# Binder variants against ribosomal protein L30P

The target was ribosomal protein L30P (RP-L30, rpmD) from Nitrososphaerota, or possibly one domain of it.

Target sequence: MMSAFIVVNLRGTINQNSSVKTTLAHLHLESRFRATIIPDTPISKGMLQTVKNHVAWTNADSSIIESLITTRGEKSNSIKYDANLAKEDGYTNITDLAKALSEAKINLSSISNLKPSFRLSPPKGGFRKSTRRMYAQGGTLGYNPDLPKLISNMI

Starting minibinder: MERLKRLIKENKEEAKEVINQRLDKVWDKMEESGEYSKEMMLMLDLLDDIGDYLNGLEGAEETLEKMRRIVSMVDNEEAKEYLKAFEEAIQ

The two are predicted to dock like this:
């Protein structure tokens, strides 16, 4: 069974070389507090390693993906994503779309009515751990199994 | 704003750099102060709207409509300057 990553840019543009810049653009994560969903593949892991000092990521289950789409999903800046748009995209509802994304059955970029990234806000109460250090070093960056909790405070 | 207007018309990659640098400065100020004012959050949304346009994720008219709404909600001269520059750039 394939799985997906949820990825959040926590650092913005600071200290970007051209490789980081190009990779963030490809992921639609060019600005701070943007989030996306990508399949858990060797190619995706390669991209994440390139940008590891700017993003946090974890394996995403369908519940956090559903919450993200429900609260932050947009067709356009004036049109929120909803169940009717999910039906136009071939899914019974947002729950079913989120499940398909969590299993990497579809790429976020392939969903016609949904923007390929999500705008998040700063977490309520601020960050408890450094956004400049890796998770393994007591910060937030890189592979971060606590990311779903952080995201839930940013939606 | 004359430089940003020109860049939006003629060099969207450089325009994105200018917008993202400003976004980062607003975020850094919010992080340093610990203050998450509605005015600063709306300024971030306005800059992100321009960014979506520059990335081809949003059309010019939709972007303009959202920026005008934000400017109507906040008394902020910088936001008005960005709106004017965008309006003139997409003419």
């Amino acid at each position: 069974m394939m799985s997906a990553f949820i990825v959040v840019n926590l650092r913005g543009t600071i200290n970007q070389n051209s490789s980081v810049k190009t990779t963030l653009a490809h992921l639609h994560l060019e600005s701070r507090f943007r989030a996306t969903i990508i399949p858990d593949t060797p190619i995706s892991k390669g991209m994440l390693q390139t940008v590891k000092n700017h993003v946090a990521w974890t394996n995403a289950d369908s519940s956090i993906i559903e919450s993200l789409i429900t609260t932050r999903g947009e067709k356009s800046n004036s049109i929120k994503y909803d169940a009717n748009l999910a039906k136009e995209d071939g899914y019974t509802n947002i729950t079913d779309l989120a499940k398909a994304l969590s299993e990497a059955k579809i790429n976020l970029s392939s969903i016609s009515n949904l923007k390929p990234s999500f705008r998040l806000s700063p977490p309520k109460g601020g960050f408890r751990k450094s956004t400049r250090r890796m998770y393994a070093q007591g910060g937030t960056l890189g592979y971060n199994p606590d990311l779903p909790k952080l995201i839930s405070n940013m939606i | 704003m004359e430089r940003l207007k020109r860049l939006i018309k003629e060099n969207k990659e450089e325009a994105k750099e200018v917008i993202n640098q400003r976004l980062d400065k607003v975020w850094d100020k919010m992080e340093e102060s610990g203050e998450y004012s509605k005015e600063m959050m709306l300024m971030l949304d306005l800059l992100d709207d321009i960014g979506d346009y520059l990335n081809g994720l949003e059309g010019a008219e939709e972007t303009l409509e959202k920026m005008r709404r934000i400017v109507s909600m906040v008394d902020n001269e910088e936001a008005k300057e960005y709106l004017k520059a965008f309006e003139e750039a997409i003419q």

All structures and effects on binding described here are computed estimates from a model, and none was measured.

1. E31D+N55D. In the starting binder, the first incumbent, E31 on helix 2 grazed target R32 and R132, and N55 on helix 3 hydrogen-bonded to target E30. On this prediction, the pair would make binding weaker. D31 made no steady contact, and D55 put a negative charge beside target E30. Trading a hydrogen bond for repulsion was the likely cost, although this variant alone could not separate the edits.

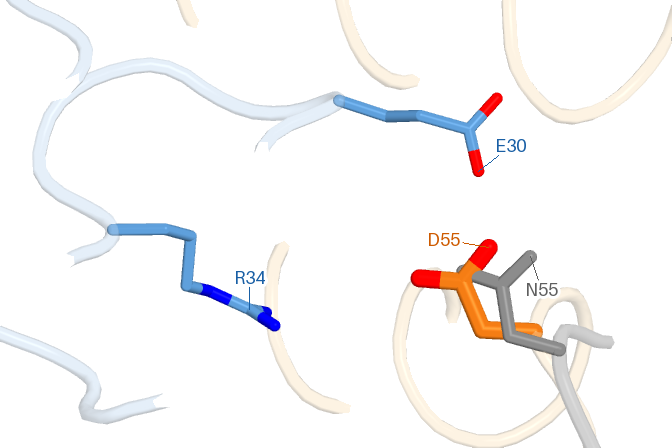
N55D near target E30 and R34, with the old side chain in gray, the new one in orange and target residues in blue. The close-ups each come from a single predicted structure, whose polar contacts are dashed; some don't hold up in repeat predictions, and the text doesn't count them.

2. D28N. Binder D28, on helix 2, formed a salt bridge with target R32. One would expect this variant to bind more weakly than the incumbent. N28 only brushed target I14 and R32. Asparagine is nearly the size of aspartate but neutral, so the missing charge probably explained the loss.

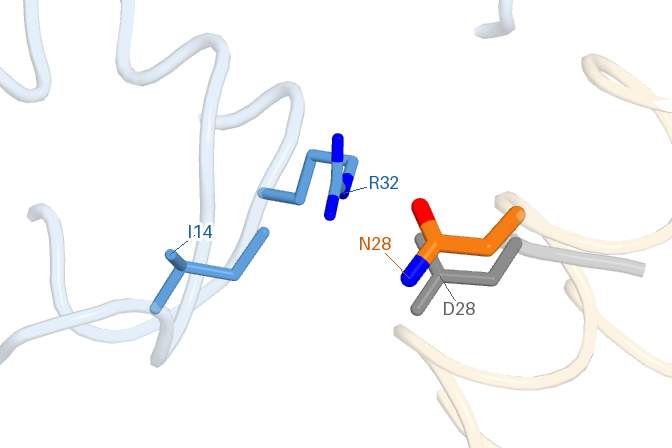
D28N with target I14 and R32.

3. E31D. Binder E31, lightly touching target R32 and R132, was shortened on its own. Predicted binding was essentially flat against the incumbent, which was retained. D31 had no steady partner, suggesting that the glutamate had contributed little and that N55D caused the loss in variant 1.

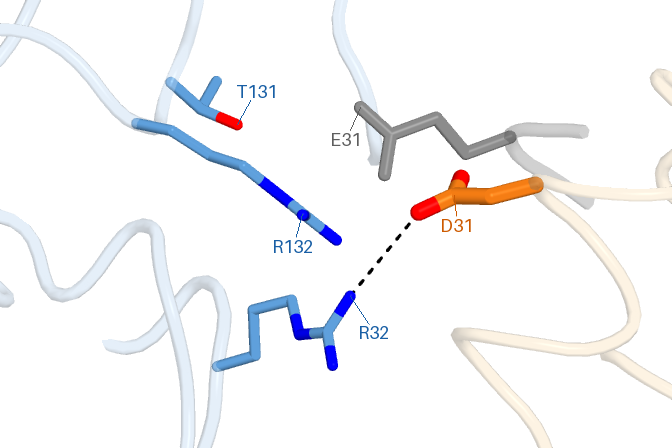
E31D with target R32, T131 and R132.

4. D24V. Binder D24, on helix 2, hydrogen-bonded to target T13, including its backbone, and both packed against and formed a salt bridge with target R32. On this prediction, D24V would make binding far weaker. The variant could not be placed on the target with confidence. Valine can neither accept hydrogen bonds nor pair with arginine, so the edit presumably removed a polar anchor.

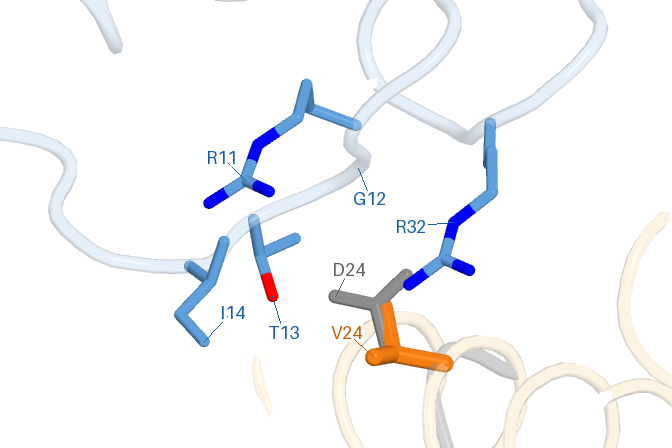
D24V, overlaid on the incumbent's pose, with target R11, G12, T13, I14 and R32.

5. D52E+K66I. Binder D52, on helix 3, formed salt bridges with target R34, K115 and R119. K66, on helix 4, rested against target N77, close to the like charge of R119. One would expect this variant to bind much more weakly than the incumbent. No reliable binding arrangement emerged. A longer acid might have fitted the basic cluster poorly, or isoleucine might have disturbed the contact with N77.

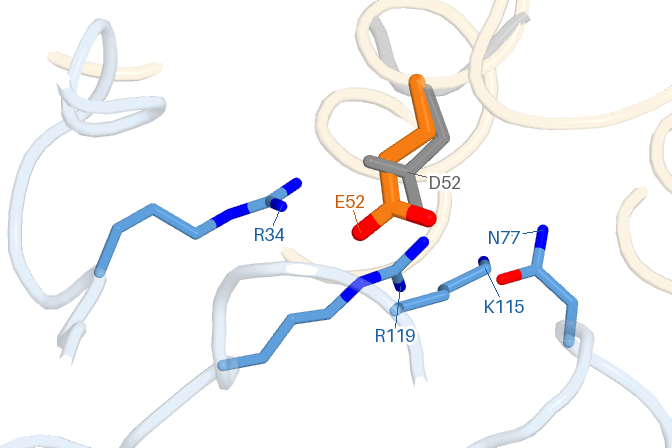
D52E, overlaid on the incumbent's pose, with target R34, N77, K115 and R119.

6. E58R+K66I. Binder E58, in the loop after helix 3, packed on target S76 and N77, hydrogen-bonded to the N77 backbone and paired with K115. Binder K66 also lay against N77. Predicted binding fell sharply relative to the incumbent, and the complex was left uncertain. Arginine facing target K115 would plausibly turn attraction into repulsion, but K66I, shared with variant 5, could also have been responsible.

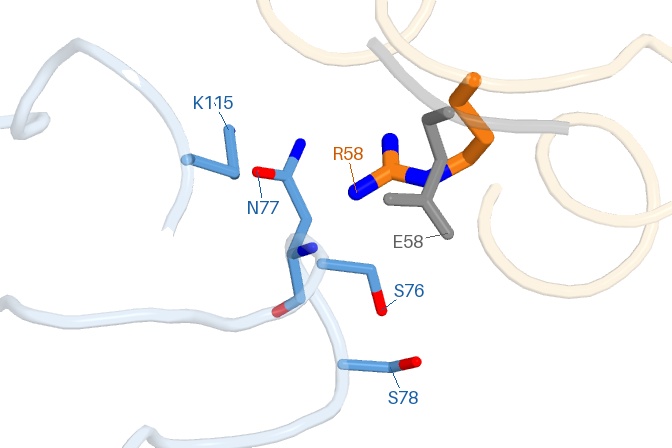
E58R with target S76, N77, S78 and K115.

7. D48M. Binder D48, on helix 3, formed a salt bridge with target R34 and packed on R119. On this prediction, D48M would make binding much stronger, and the variant became the incumbent. M48 kept the packing on R119 but gave up the salt bridge. Nearby, binder L57 gained a backbone hydrogen bond to target K115, D52 lost its bridge to K115, and E58 exchanged a hydrogen bond to the N77 backbone for one to S78. These contacts did not readily explain so large a gain. Methionine may have covered the aliphatic part of the arginine without the cost of burying a charge.

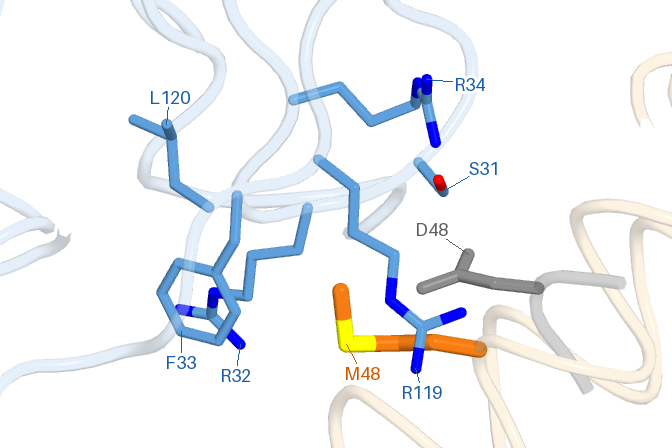
D48M with target S31, R32, F33, R34, R119 and L120.

8. D52E. In the new incumbent, binder D52 paired with target R34 and R119. One would expect this variant to bind far more weakly. Its position on the target was no longer well defined. Since the charge was unchanged, the extra methylene probably misplaced the carboxylate. D52E could therefore have accounted for variant 5 without help from K66I.

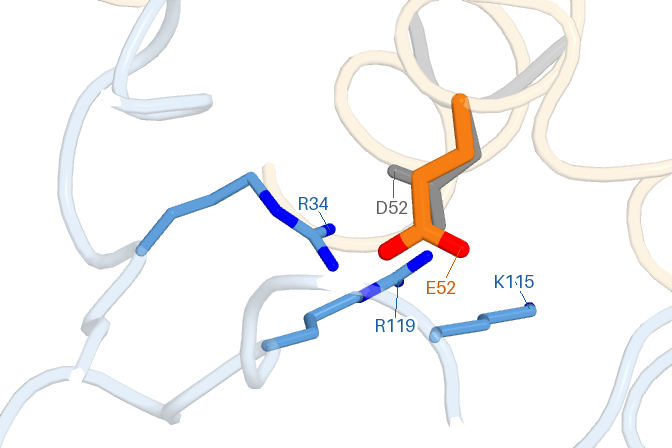
D52E, overlaid on the incumbent's pose, with target R34, K115 and R119.

9. D52A. The same binder aspartate, bridging target R34 and R119, was cut back to a methyl group. Predicted binding dropped steeply against the incumbent, again without a dependable pose. Together with D52E, this suggested that the site needed both a negative charge and the short reach of aspartate.

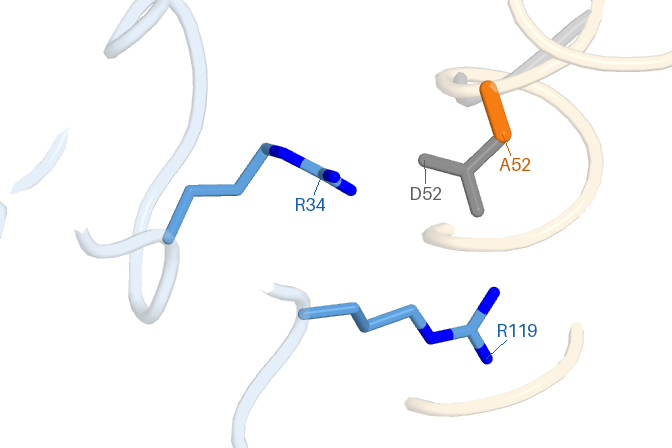
D52A, overlaid on the incumbent's pose, with target R34 and R119.

10. W27Y. Binder W27, on helix 2, packed against target R32, F33, P122, G126 and F127. On this prediction, W27Y would make binding stronger, and it joined D48M in the incumbent. Y27 kept R32, F33 and P122, and the pose shifted. Binder D24, Y36 and D49 gained packing on target R32, P122 and N77, respectively, while some other contacts lapsed, including the bridge from D28 to target R132. The smaller ring may have let the binder seat more comfortably.

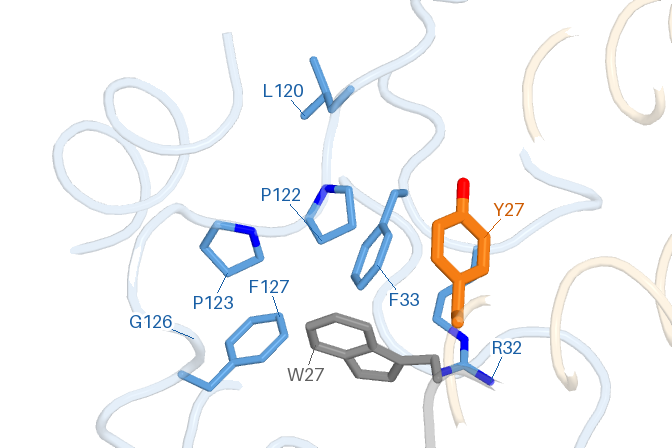
W27Y with target R32, F33, L120, P122, P123, G126 and F127.

11. Q21Y+E62T. Binder Q21, on helix 2, skimmed target T13, while E62, on helix 4, had no steady partner. One would expect this variant to bind about as tightly as the incumbent, and neither edit was kept. Y21 made no lasting contact, whereas T62 packed on and hydrogen-bonded to target N77. Binder D24, Y36 and D49 lost their recently gained packing, so gains and losses may have cancelled.

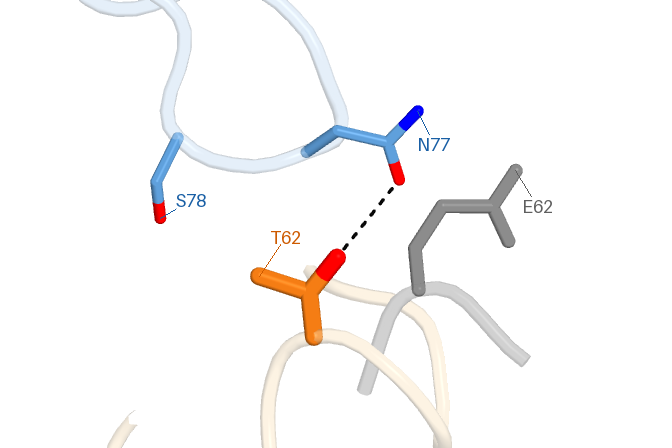
E62T with target N77 and S78.

12. D28N. Binder D28, still paired with target R32, was neutralized again, now alongside Y27 and M48. Predicted binding went down against the incumbent. N28 made only glancing contact with R32, and new packing by binder Y27 and Y36 on target residues G125 to F127 did not compensate. The repeated result supported a role for the charge at position 28.

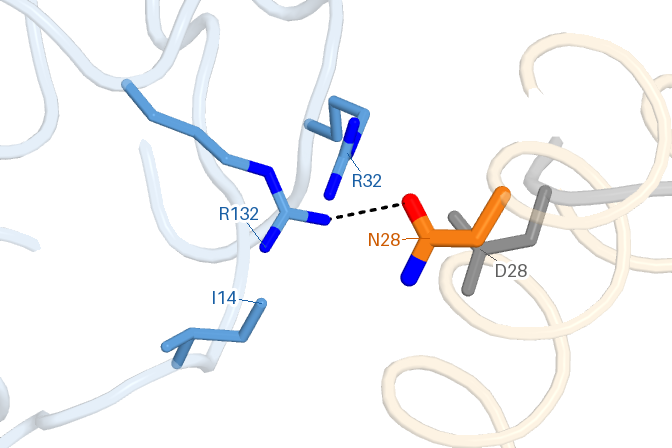
D28N with target I14, R32 and R132.

13. E31K+D49K. Binder E31 lay at the fringe of target R32 and F127, while D49, on helix 3, packed on target N77 and formed a salt bridge with R119. On this prediction, the pair would make binding far weaker. The model found no convincing complex. Both edits brought positive charge toward a basic surface. D49K also removed a salt bridge and was the likelier cause, though it was not tested alone.

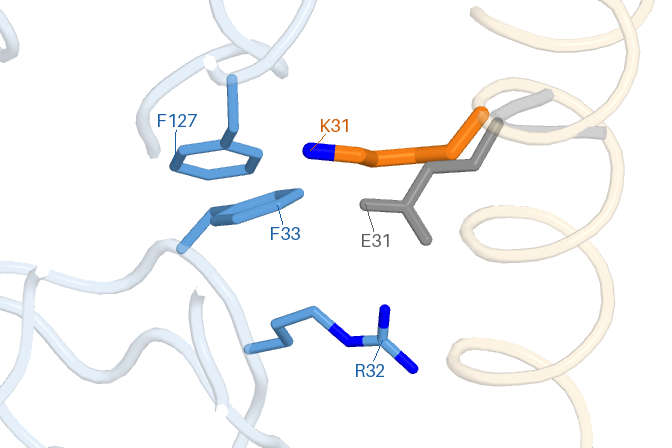
E31K, overlaid on the incumbent's pose, with target R32, F33 and F127.

14. K16M+E62Q. Binder K16, on helix 2, packed on and paired with target E30, and E62 had no stable contact. One would expect this variant to bind roughly as tightly as the incumbent, which stayed in place. M16 and Q62 only grazed target S31 and N77, respectively. Binder N20 gained contacts with target T13 and S31, and binder E13 no longer sat near the like charge of target E30. The K16 bridge was apparently dispensable, or these changes offset its loss.

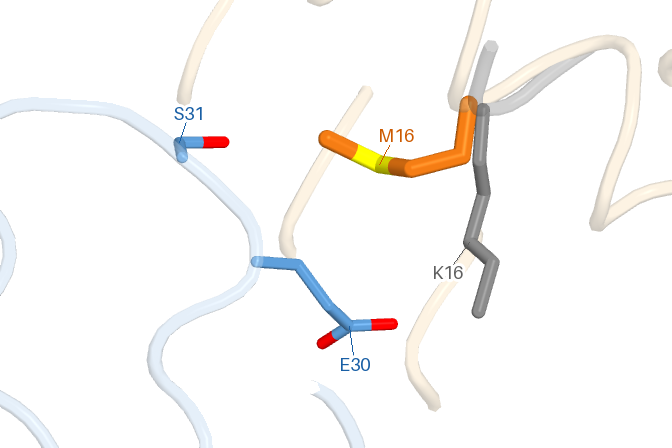
K16M with target E30 and S31.

15. E31L+L44A. Binder E31 made marginal contact with target R32 and F127, and L44, on helix 3, had no steady contact with the target. Predicted binding rose against the incumbent, and both edits were carried forward. L31 packed on target F33, P122 and F127, while A44 remained without a partner. Binder Y36 gained packing on target P123, although D24 lost its contacts with R32. Leucine probably suited this nonpolar patch better than the charged residues tried there, but a contribution from L44A could not be excluded.

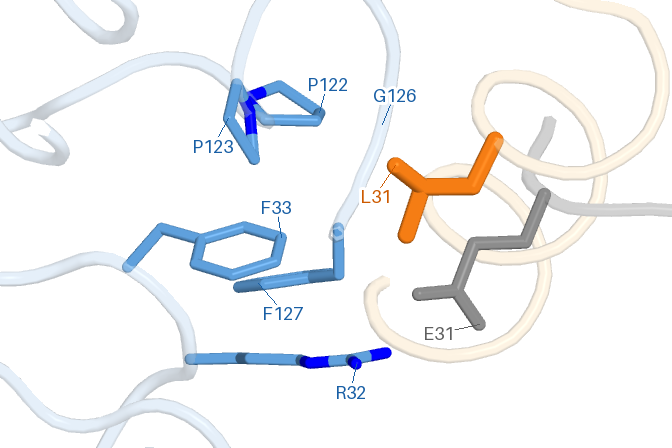
E31L with target R32, F33, P122, P123, G126 and F127.

16. R69N. Binder R69, on helix 4, hydrogen-bonded to target S78. On this prediction, R69N would leave binding about the same, and it was not adopted. N69 made no steady contact, and binder K66 no longer lay close to the like charge of target R119. The hydrogen bond was perhaps worth little, or the eased repulsion balanced its loss.

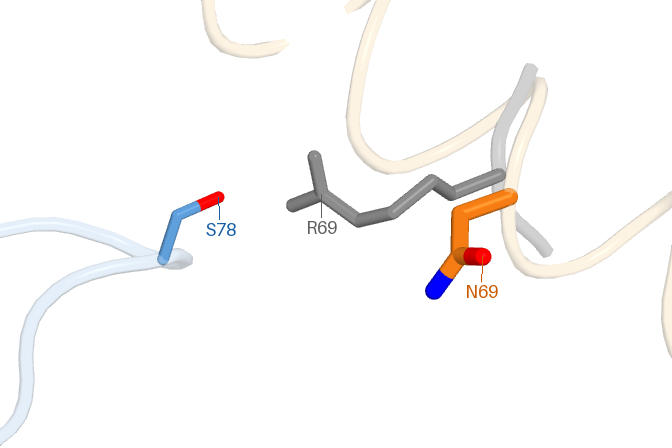
R69N with target S78.

The best design was variant 15, carrying W27Y+E31L+L44A+D48M. It had a confidently modelled interface and was predicted to bind far more strongly than the starting binder.

Final sequence: MERLKRLIKENKEEAKEVINQRLDKVYDKMLESGEYSKEMMLMADLLMDIGDYLNGLEGAEETLEKMRRIVSMVDNEEAKEYLKAFEEAIQ

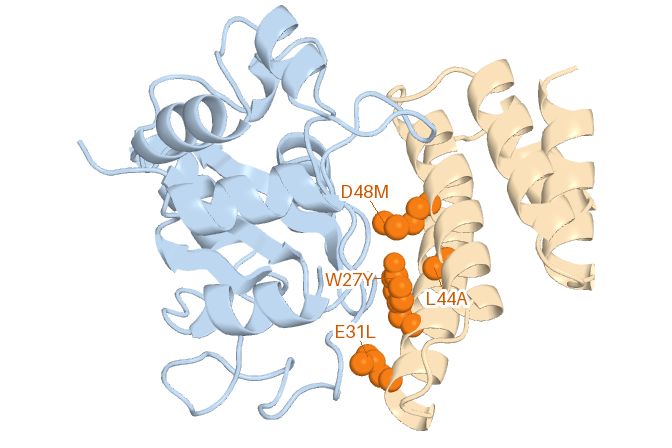
The final complex, with the target in pale blue, the binder in pale orange and side chains that differ from the start as orange spheres.

Overall, the predictions favored precisely placed acids against this target's basic residues. Binder position 52 needed aspartate facing target R34, K115 and R119, with neither glutamate nor alanine tolerated. D24 appeared to anchor the binder at target T13, and D28 needed its charge for target R32. The evidence for keeping binder D49 and E58, facing target R119 and K115, came only from paired edits.

Beside these acids, the predictions favored nonpolar packing: methionine at binder position 48 against target R34 and R119, tyrosine over tryptophan at 27 against R32, F33 and P122, and probably leucine at 31 against F33, P122 and F127. The edits tried at binder positions 16, 21, 62 and 69 made little net difference. The changes to avoid were neutralizing the anchoring aspartates, lengthening D52 and, less certainly, placing positive charge opposite the basic cluster or an acid at position 55 beside target E30.